User: Here are the sequences of a target, a response regulatory domain-containing protein from Micromonosporaceae, and a nanobody designed against it.

Target: MASRPRPLWYPAIAVTASSRIRQEVEQIEQQAGCDIDVTDSLPESRKSARRRPMIIIGTDLVGRVRKPLYCGGIVVVAALDPDDRRAIDHATRINAPHIVALPNGRQWLAAKLLQLMDSR

Starting nanobody: QVQLQESGGGLVQAGGSLRLSCAAAGRTSGIYVVGWFRQAPGKEREFVGTMLWSSGDTYYADSVKGRFIISRDNAKNTVYLQMNSLKPEDTAVYYCAAFVHEDNDYTLRVYWGQGTQVTVSS

A model of the two together, with the target as the first chain:
């Protein structure tokens, strides 16, 4: 089967108003060598979602999401507390396949982003 | 890496009981939480209950507390949902989900089963 040209990805996007999560995103950018857009606007994130390899949504805003985010790649819920039961509940409600506790999951996120950018 | 298969769904009269099973296969050593979720036609997926894998501690949605019991068979990587005092409002497709550590303790991946239909007639 001949493969089709892959459309160019926009950068990953982080959806958060938390300064702590924004700082983590900066570290992930440095480790991955990829830009990550940051917004606190759910409507803005939805407009471009199909062109994004990853949406990182912080637990500070995930409770406001009522419908799944239709990402071209994957949706990741980012938590600052690894035992946050709300992160589990919200991830299942919005069909996010991954939950990452930061800062400790920083390296995993960076590696996953690179994998998605390279495979497409 | 984790495959889940629900079974045990069916048609049952209001007030009756039904036991669902969720068999886990594959890389089960990293399971952190197993949970039950349900979705009625035209509605959002709803939390039913979860069990912490290491301790067996359970937590339930208010709508099912006291009627539904999550348990597991330690010898068989199988989680059960015992549903008692069933109501027509419990009619839904029931899904199990496993939250599994990736290559580290800080990242969870969610695996879903295919779902099993439960229909409660009045």
């Amino acid at each position: 089967m001949a493969s089709r040209p892959r459309p160019l990805w926009y950068p990953a996007i982080a959806v958060t108003a938390s300064s702590r999560i924004r700082q983590e995103v900066e570290q992930i950018e440095q480790q991955a060598g990829c830009d990550i857009d940051v917004t606190d606007s759910l409507p803005e994130s939805r407009k471009s979602a199909r062109r994004r390899p990853m949406i990182i949504i912080g637990t500070d805003l995930v409770g406001r999401v009522r419908k799944p985010l239709y990402c071209g790649g994957i949706v990741v819920v980012a938590a600052l507390d690894p035992d946050d039961r709300r992160a589990i509940d919200h991830a299942t409600r919005i069909n996010a396949p991954h939950i990452v506790a930061l800062p400790n999951g920083r390296q995993w996120l960076a590696a996953k982003l690179l994998q998605l950018m390279d495979s497409r | 890496q984790v495959q889940l298969q629900e079974s045990g769904g069916g048609l049952v009269q209001a007030g009756g009981s039904l036991r669902l099973s969720c068999a886990a296969a594959g890389r089960t050593s990293g399971i952190y939480v197993v949970g039950w979720f349900r979705q009625a036609p035209g509605k959002e997926r709803e939390f039913v209950g979860t069990m912490l894998w290491s301790s067996g501690d359970t937590y339930y949605a208010d709508s099912v507390k006291g009627r539904f019991i999550i348990s597991r068979d330690n010898a068989k990587n199988t989680v059960y949902l015992q549903m008692n005092s069933l109501k027509p409002e419990d009619t839904a497709v029931y899904y199990c989900a496993a939250f599994v550590h990736e290559d580290n303790d800080y990242t969870l991946r969610v695996y879903w089963g295919q779902g099993t239909q439960v229909t409660v007639s009045s």

Where do they meet?

Model: The nanobody's CDR3 pairs backbone to backbone with the target's P97 to A101 stretch, mostly a strand, while CDR1, CDR2 and the framework meet the target's D83, R85, I88 and T92. Numbering is sequential along each chain, and all mutations are in the nanobody. The structures are models, so every binding effect is predicted rather than measured.

User: What happens with L108H and V110Y together?

Model: L108 and V110 in CDR3 pack against the target's I99 and P97 respectively, each also making a backbone hydrogen bond to its partner. The mutant ranks lower than the starting design. It has no reliable pose; the rings may fit this nonpolar patch poorly, but their effects cannot be separated.

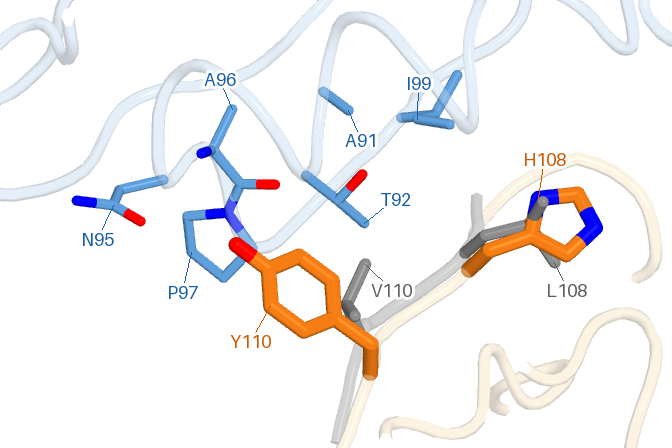
L108H and V110Y near the target's P97 and I99, with old side chains gray, new ones orange and target residues blue. Dashes in these pictures mark polar contacts in a single prediction; the description keeps to bonds found in a majority of the models.

User: And L108Y alone?

Model: This replaces only the leucine lying against the target's I99. Predicted binding is weaker. The complex is too uncertain to assign contacts, though leucine's size and shape may suit this spot better than tyrosine's.

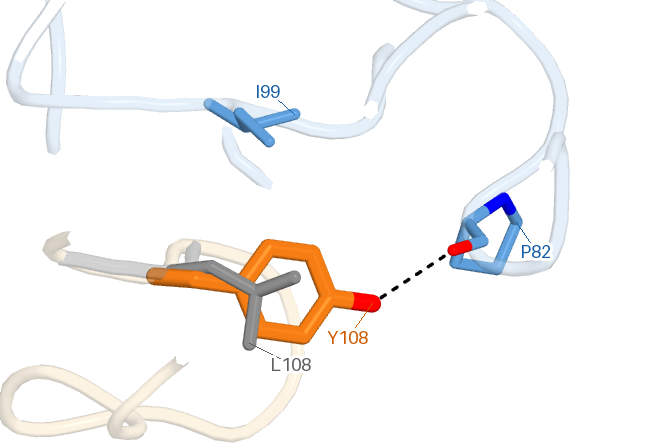
L108Y with the target's P82 and I99.

User: How about T50V with Y106L?

Model: T50 in CDR2 hydrogen-bonds to the target's R85. Y106 in CDR3 pairs with the backbone of the target's A101 and rests on its N104. The pair is predicted to destabilize the complex. No dependable pose emerges, and losing either the threonine hydroxyl or the aromatic ring could be responsible.

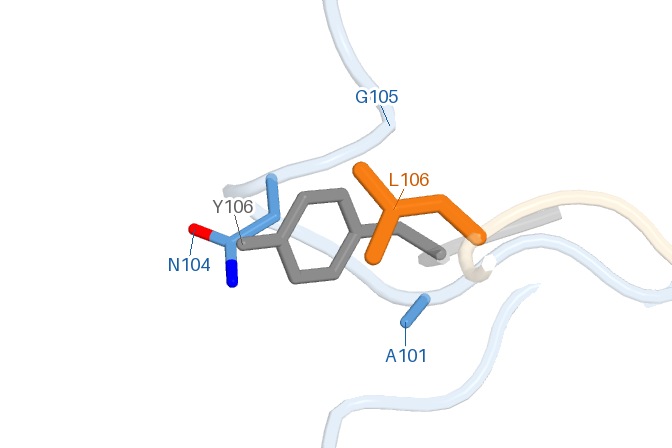
Y106L beside the target's A101, N104 and G105.

User: What does Y32I do?

Model: Y32 in CDR1 hydrogen-bonds to the target's D83. This mutant ranks lower. Its placement is uncertain, but isoleucine cannot donate a side-chain hydrogen bond, which may be part of the cost.

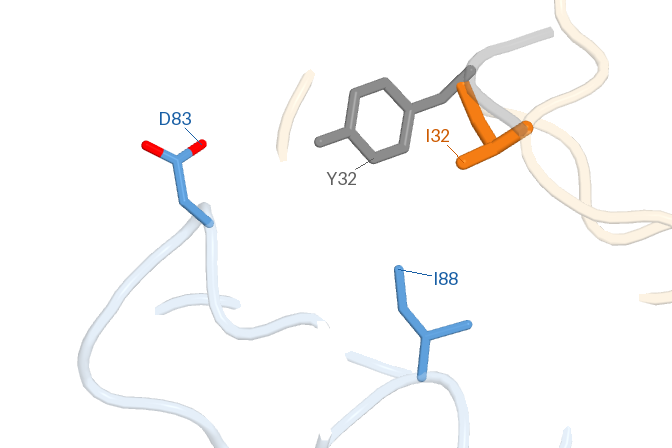
Y32I near the target's D83 and I88.

User: What about L108Q and R109Y?

Model: These CDR3 neighbors lie against the target's I99 and H98 respectively. Predicted binding is weaker, and the nanobody has no settled position. Glutamine puts a polar group by a nonpolar partner, though removing the arginine could matter too.

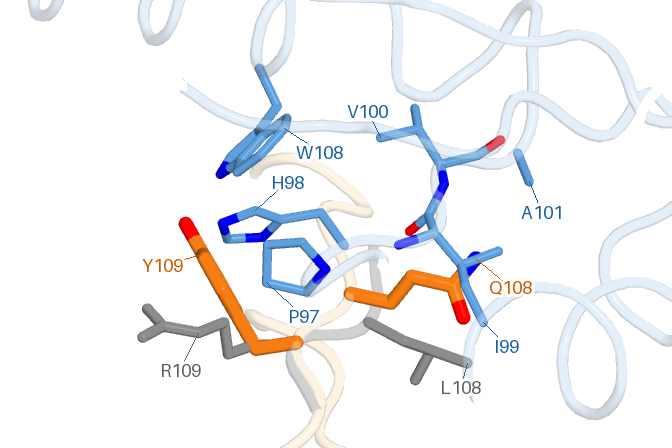
L108Q and R109Y, overlaid on the earlier design's pose, along the target's P97 to A101 and W108.

User: And Y106S with L108V?

Model: Y106 and L108 pair with the target's backbone at A101 and I99, and their side chains touch its N104 and I99. The mutant ranks lower. There is no trustworthy pose to inspect, but shrinking both side chains plausibly leaves the strand less well covered.

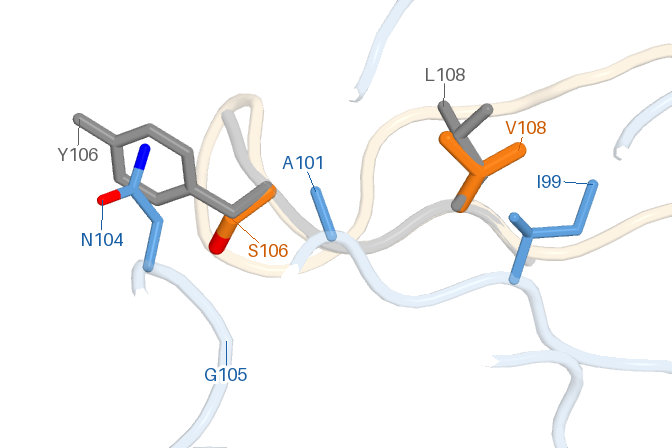
Y106S and L108V with the target's I99, A101, N104 and G105.

User: What does T107V do?

Model: T107 in CDR3 sits against the target's V100 and W108. The mutation is predicted to stabilize the complex, and this mutant becomes the current lead. V107 keeps both contacts, and the nanobody's Y106 now also packs on the target's A101. Swapping a hydroxyl for a methyl preserves the strand-friendly branched shape and probably suits these hydrophobic neighbors better.

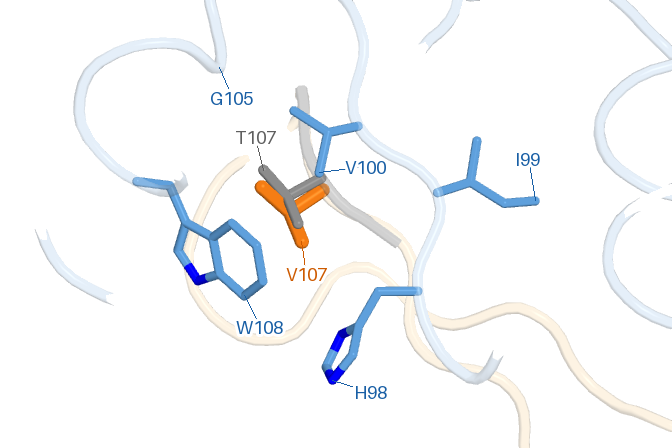
T107V among the target's H98, I99, V100, G105 and W108.

User: What about adding G30L and L52N?

Model: Neither G30 in CDR1 nor L52 in CDR2 touches the target consistently. The mutant ranks higher than the current lead, so both mutations carry forward. The new residues also make no lasting contact, while the nanobody's F99 and L108 lose their packing on the target's T92 and I99 respectively. The contacts do not explain the gain.

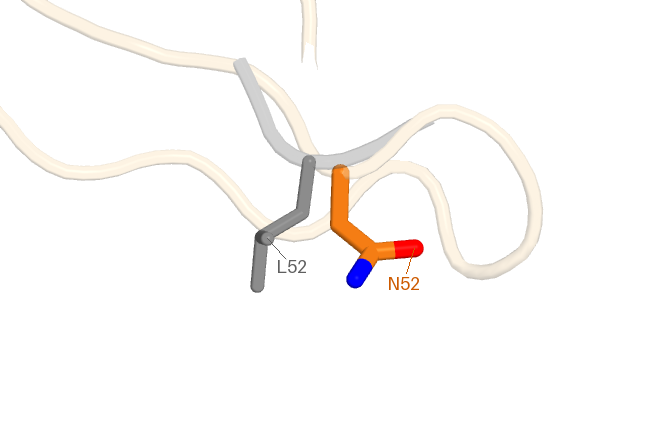
L52N, with no target residue close enough to draw.

User: And S29F with Y32K?

Model: In CDR1, S29 has no regular partner, and Y32 hydrogen-bonds to the target's D83. Predicted binding is weaker. K32 forms a salt bridge with D83, F29 finds no partner, and the nanobody's F99 regains the target's T92. However, T50 loses its hydrogen bond to the target's R85, which may offset the new charge pair.

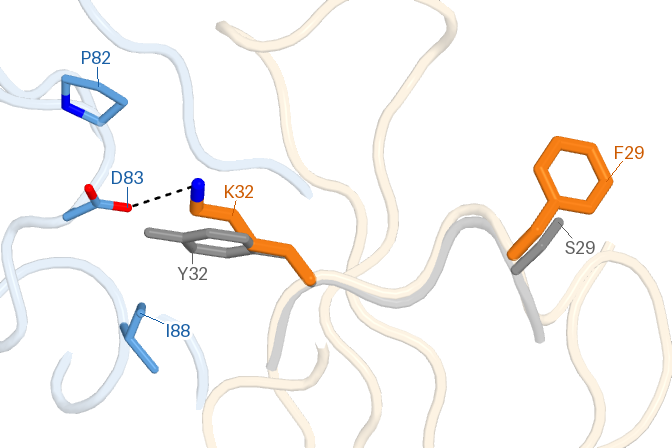
S29F and Y32K with the target's P82, D83 and I88.

User: How do G56R and V110I fare?

Model: G56 in CDR2 makes no consistent contact, while V110 packs and pairs with the target's P97. Predicted binding is stronger, making this the current lead. I110 keeps those contacts and also reaches the target's I99, as L108 does once more. R56 has no steady partner. Isoleucine's extra carbon probably fills the nonpolar patch better, although neither mutation is tested alone.

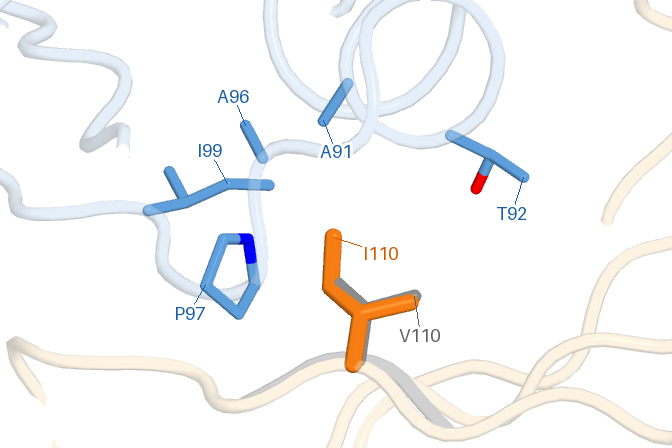
V110I with the target's A91, T92, A96, P97 and I99.

User: What about Y32K with N104T?

Model: In the current lead, Y32 only grazes the target's D83, and the nanobody's N104 in CDR3 just brushes the target's W108. The mutant ranks lower. K32 makes a salt bridge to D83 and a hydrogen bond to the target's P82 backbone. T104 has no lasting contact, but neighboring D103 hydrogen-bonds to W108. Framework R45 loses the target's R93, so the added polar bonds may come at the expense of packing elsewhere.

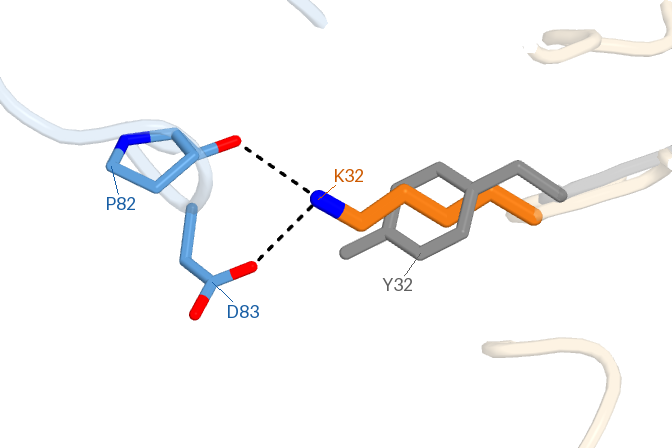
Y32K beside the target's P82 and D83.

User: And Y32K with D57G?

Model: Y32 lightly touches the target's D83, and D57 in CDR2 has no regular partner. This mutant ranks far lower and yields no reliable pose. Glycine might loosen CDR2, but there are no contacts to establish a cause.

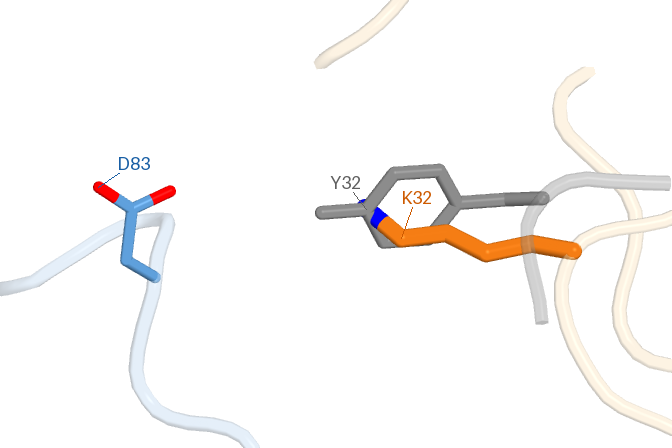
Y32K with the target's D83.

User: What does Y106T do?

Model: Y106 packs on the target's A101 and N104 and pairs with A101's backbone. Predicted binding is much weaker. T106 keeps the backbone bond and the N104 contact but stops packing on A101. The nanobody's F99 regains the target's T92, while R45 loses T92 and R93, and L108 loses its packing on I99. The broad ring probably helps seat the whole interface, consistent with the leucine and serine mutants.

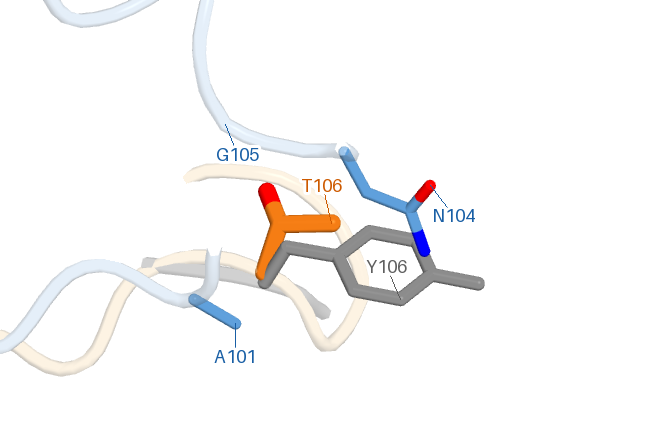
Y106T next to the target's A101, N104 and G105.

User: How about Y32K with E102D?

Model: Y32 skims the target's D83, while E102 in CDR3 hydrogen-bonds to and packs against the target's H98. The pair is predicted to destabilize the complex substantially. K32 scarcely touches D83, and D102 merely brushes the target's W108. F99 regains the target's T92, but R45 loses T92 and R93, and Y106 stops packing on A101. Aspartate may be too short to reach H98, though the lysine could share the blame.

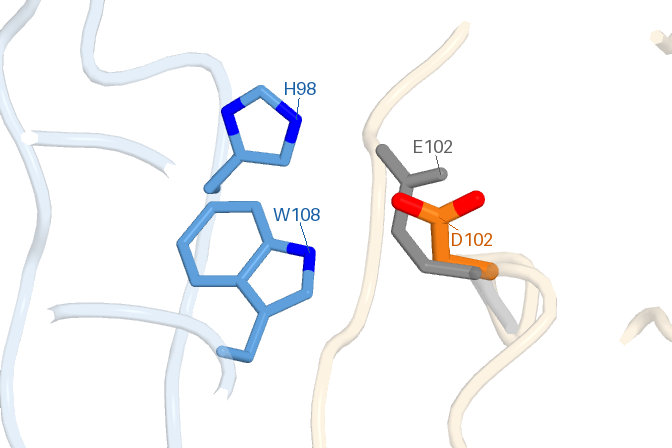
E102D with the target's H98 and W108.

User: What happens with V33T and D105P?

Model: V33 in CDR1 now only grazes the target's I88, and D105 in CDR3 has no steady partner. The mutant ranks higher and becomes the current lead. Neither new residue makes lasting contact, but the nanobody's N104 gains a hydrogen bond to the backbone of the target's own N104. Proline may hold the loop in a favorable shape, although its effect is not separated from the threonine's.

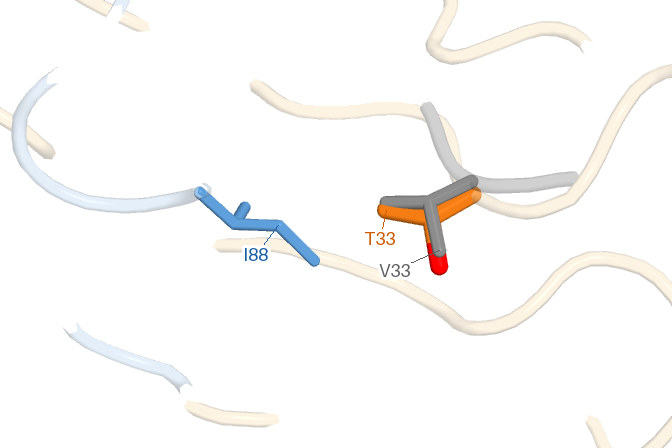
V33T near the target's I88.

User: And T50V with L108Y?

Model: T50 hydrogen-bonds to the target's R85, and L108 packs and pairs with its I99. Predicted binding is far weaker. V50 only brushes R85 and the target's I88, while Y108 keeps the I99 contacts and hydrogen-bonds to the target's P82 backbone. Framework E44 trades packing on the target's R66 for R93, the bond between the two N104 residues disappears, and I110 stops packing on P97. The larger ring may shift CDR3, on top of the lost R85 bond.

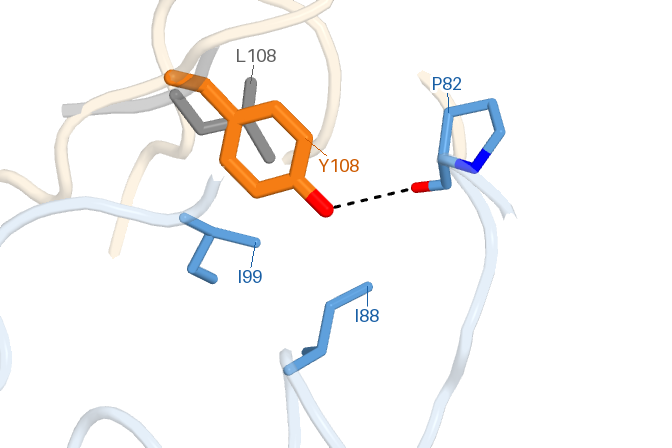
L108Y among the target's P82, I88 and I99.

User: What about A97E with L108M?

Model: A97, at the base of CDR3, hardly touches the target's T92, and L108 lies against its I99. The mutant ranks far lower. E97 hydrogen-bonds to and packs on T92. M108 keeps the backbone bond but packs on the target's I88 instead of I99, and Y32 also meets I88. Meanwhile E44 loses its salt bridge and packing with the target's R66, and R45 loses T92. Glutamate may crowd the framework, or methionine may fit less snugly than leucine.

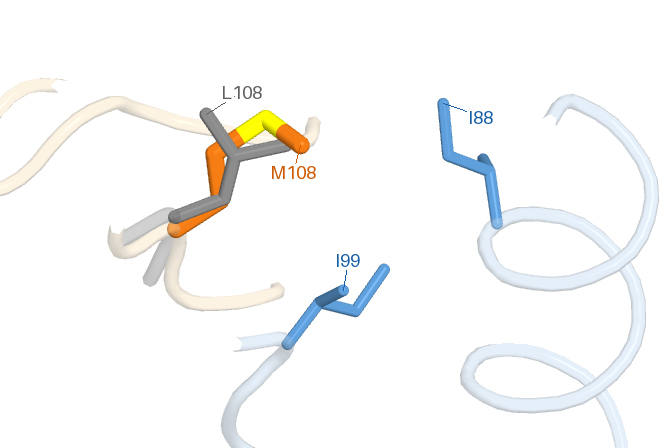
L108M with the target's I88 and I99.

User: Which design comes out best overall?

Model: The one carrying G30L, V33T, L52N, G56R, D105P, T107V and V110I. It ranks far higher than the start, and its interface is confidently modeled.

Final nanobody: QVQLQESGGGLVQAGGSLRLSCAAAGRTSLIYTVGWFRQAPGKEREFVGTMNWSSRDTYYADSVKGRFIISRDNAKNTVYLQMNSLKPEDTAVYYCAAFVHEDNPYVLRIYWGQGTQVTVSS

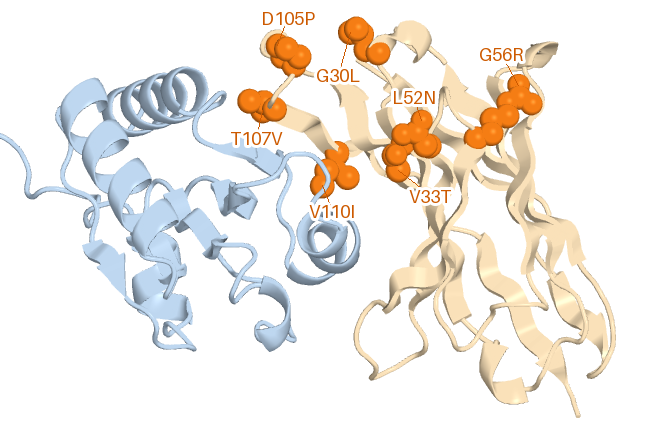
The whole final complex, with the target pale blue, the nanobody pale orange and side chains that differ from the start as orange spheres.

User: What does this target want from a binder?

Model: The predictions favor a CDR3 that pairs its backbone with the target's P97, I99 and A101 and covers that stretch with well-fitted, largely nonpolar side chains. That means tyrosine at 106, valine at 107 against the target's V100 and W108, leucine at 108 and isoleucine at 110. The nanobody's F99 adds packing on the target's I88 and I99, and R109 rests on its P97 and H98.

Around that core, the favored design keeps hydrogen bonds from Y32 to the target's D83, T50 to R85, E102 to H98, and N104 to the target's N104 backbone, with Y59 against R85. The framework contributes too: F37, R45 and W112 meet the target's T92, F47 lies on its D89, and E44 forms a salt bridge with its R66.

The predictions argue against shrinking Y106 or replacing L108 or Y32, and more tentatively against changing T50 or shortening E102, since those mutations always have a companion. Every Y32K mutant ranks lower, even when a salt bridge forms, so avoid chasing one new polar bond at the cost of the surrounding fit.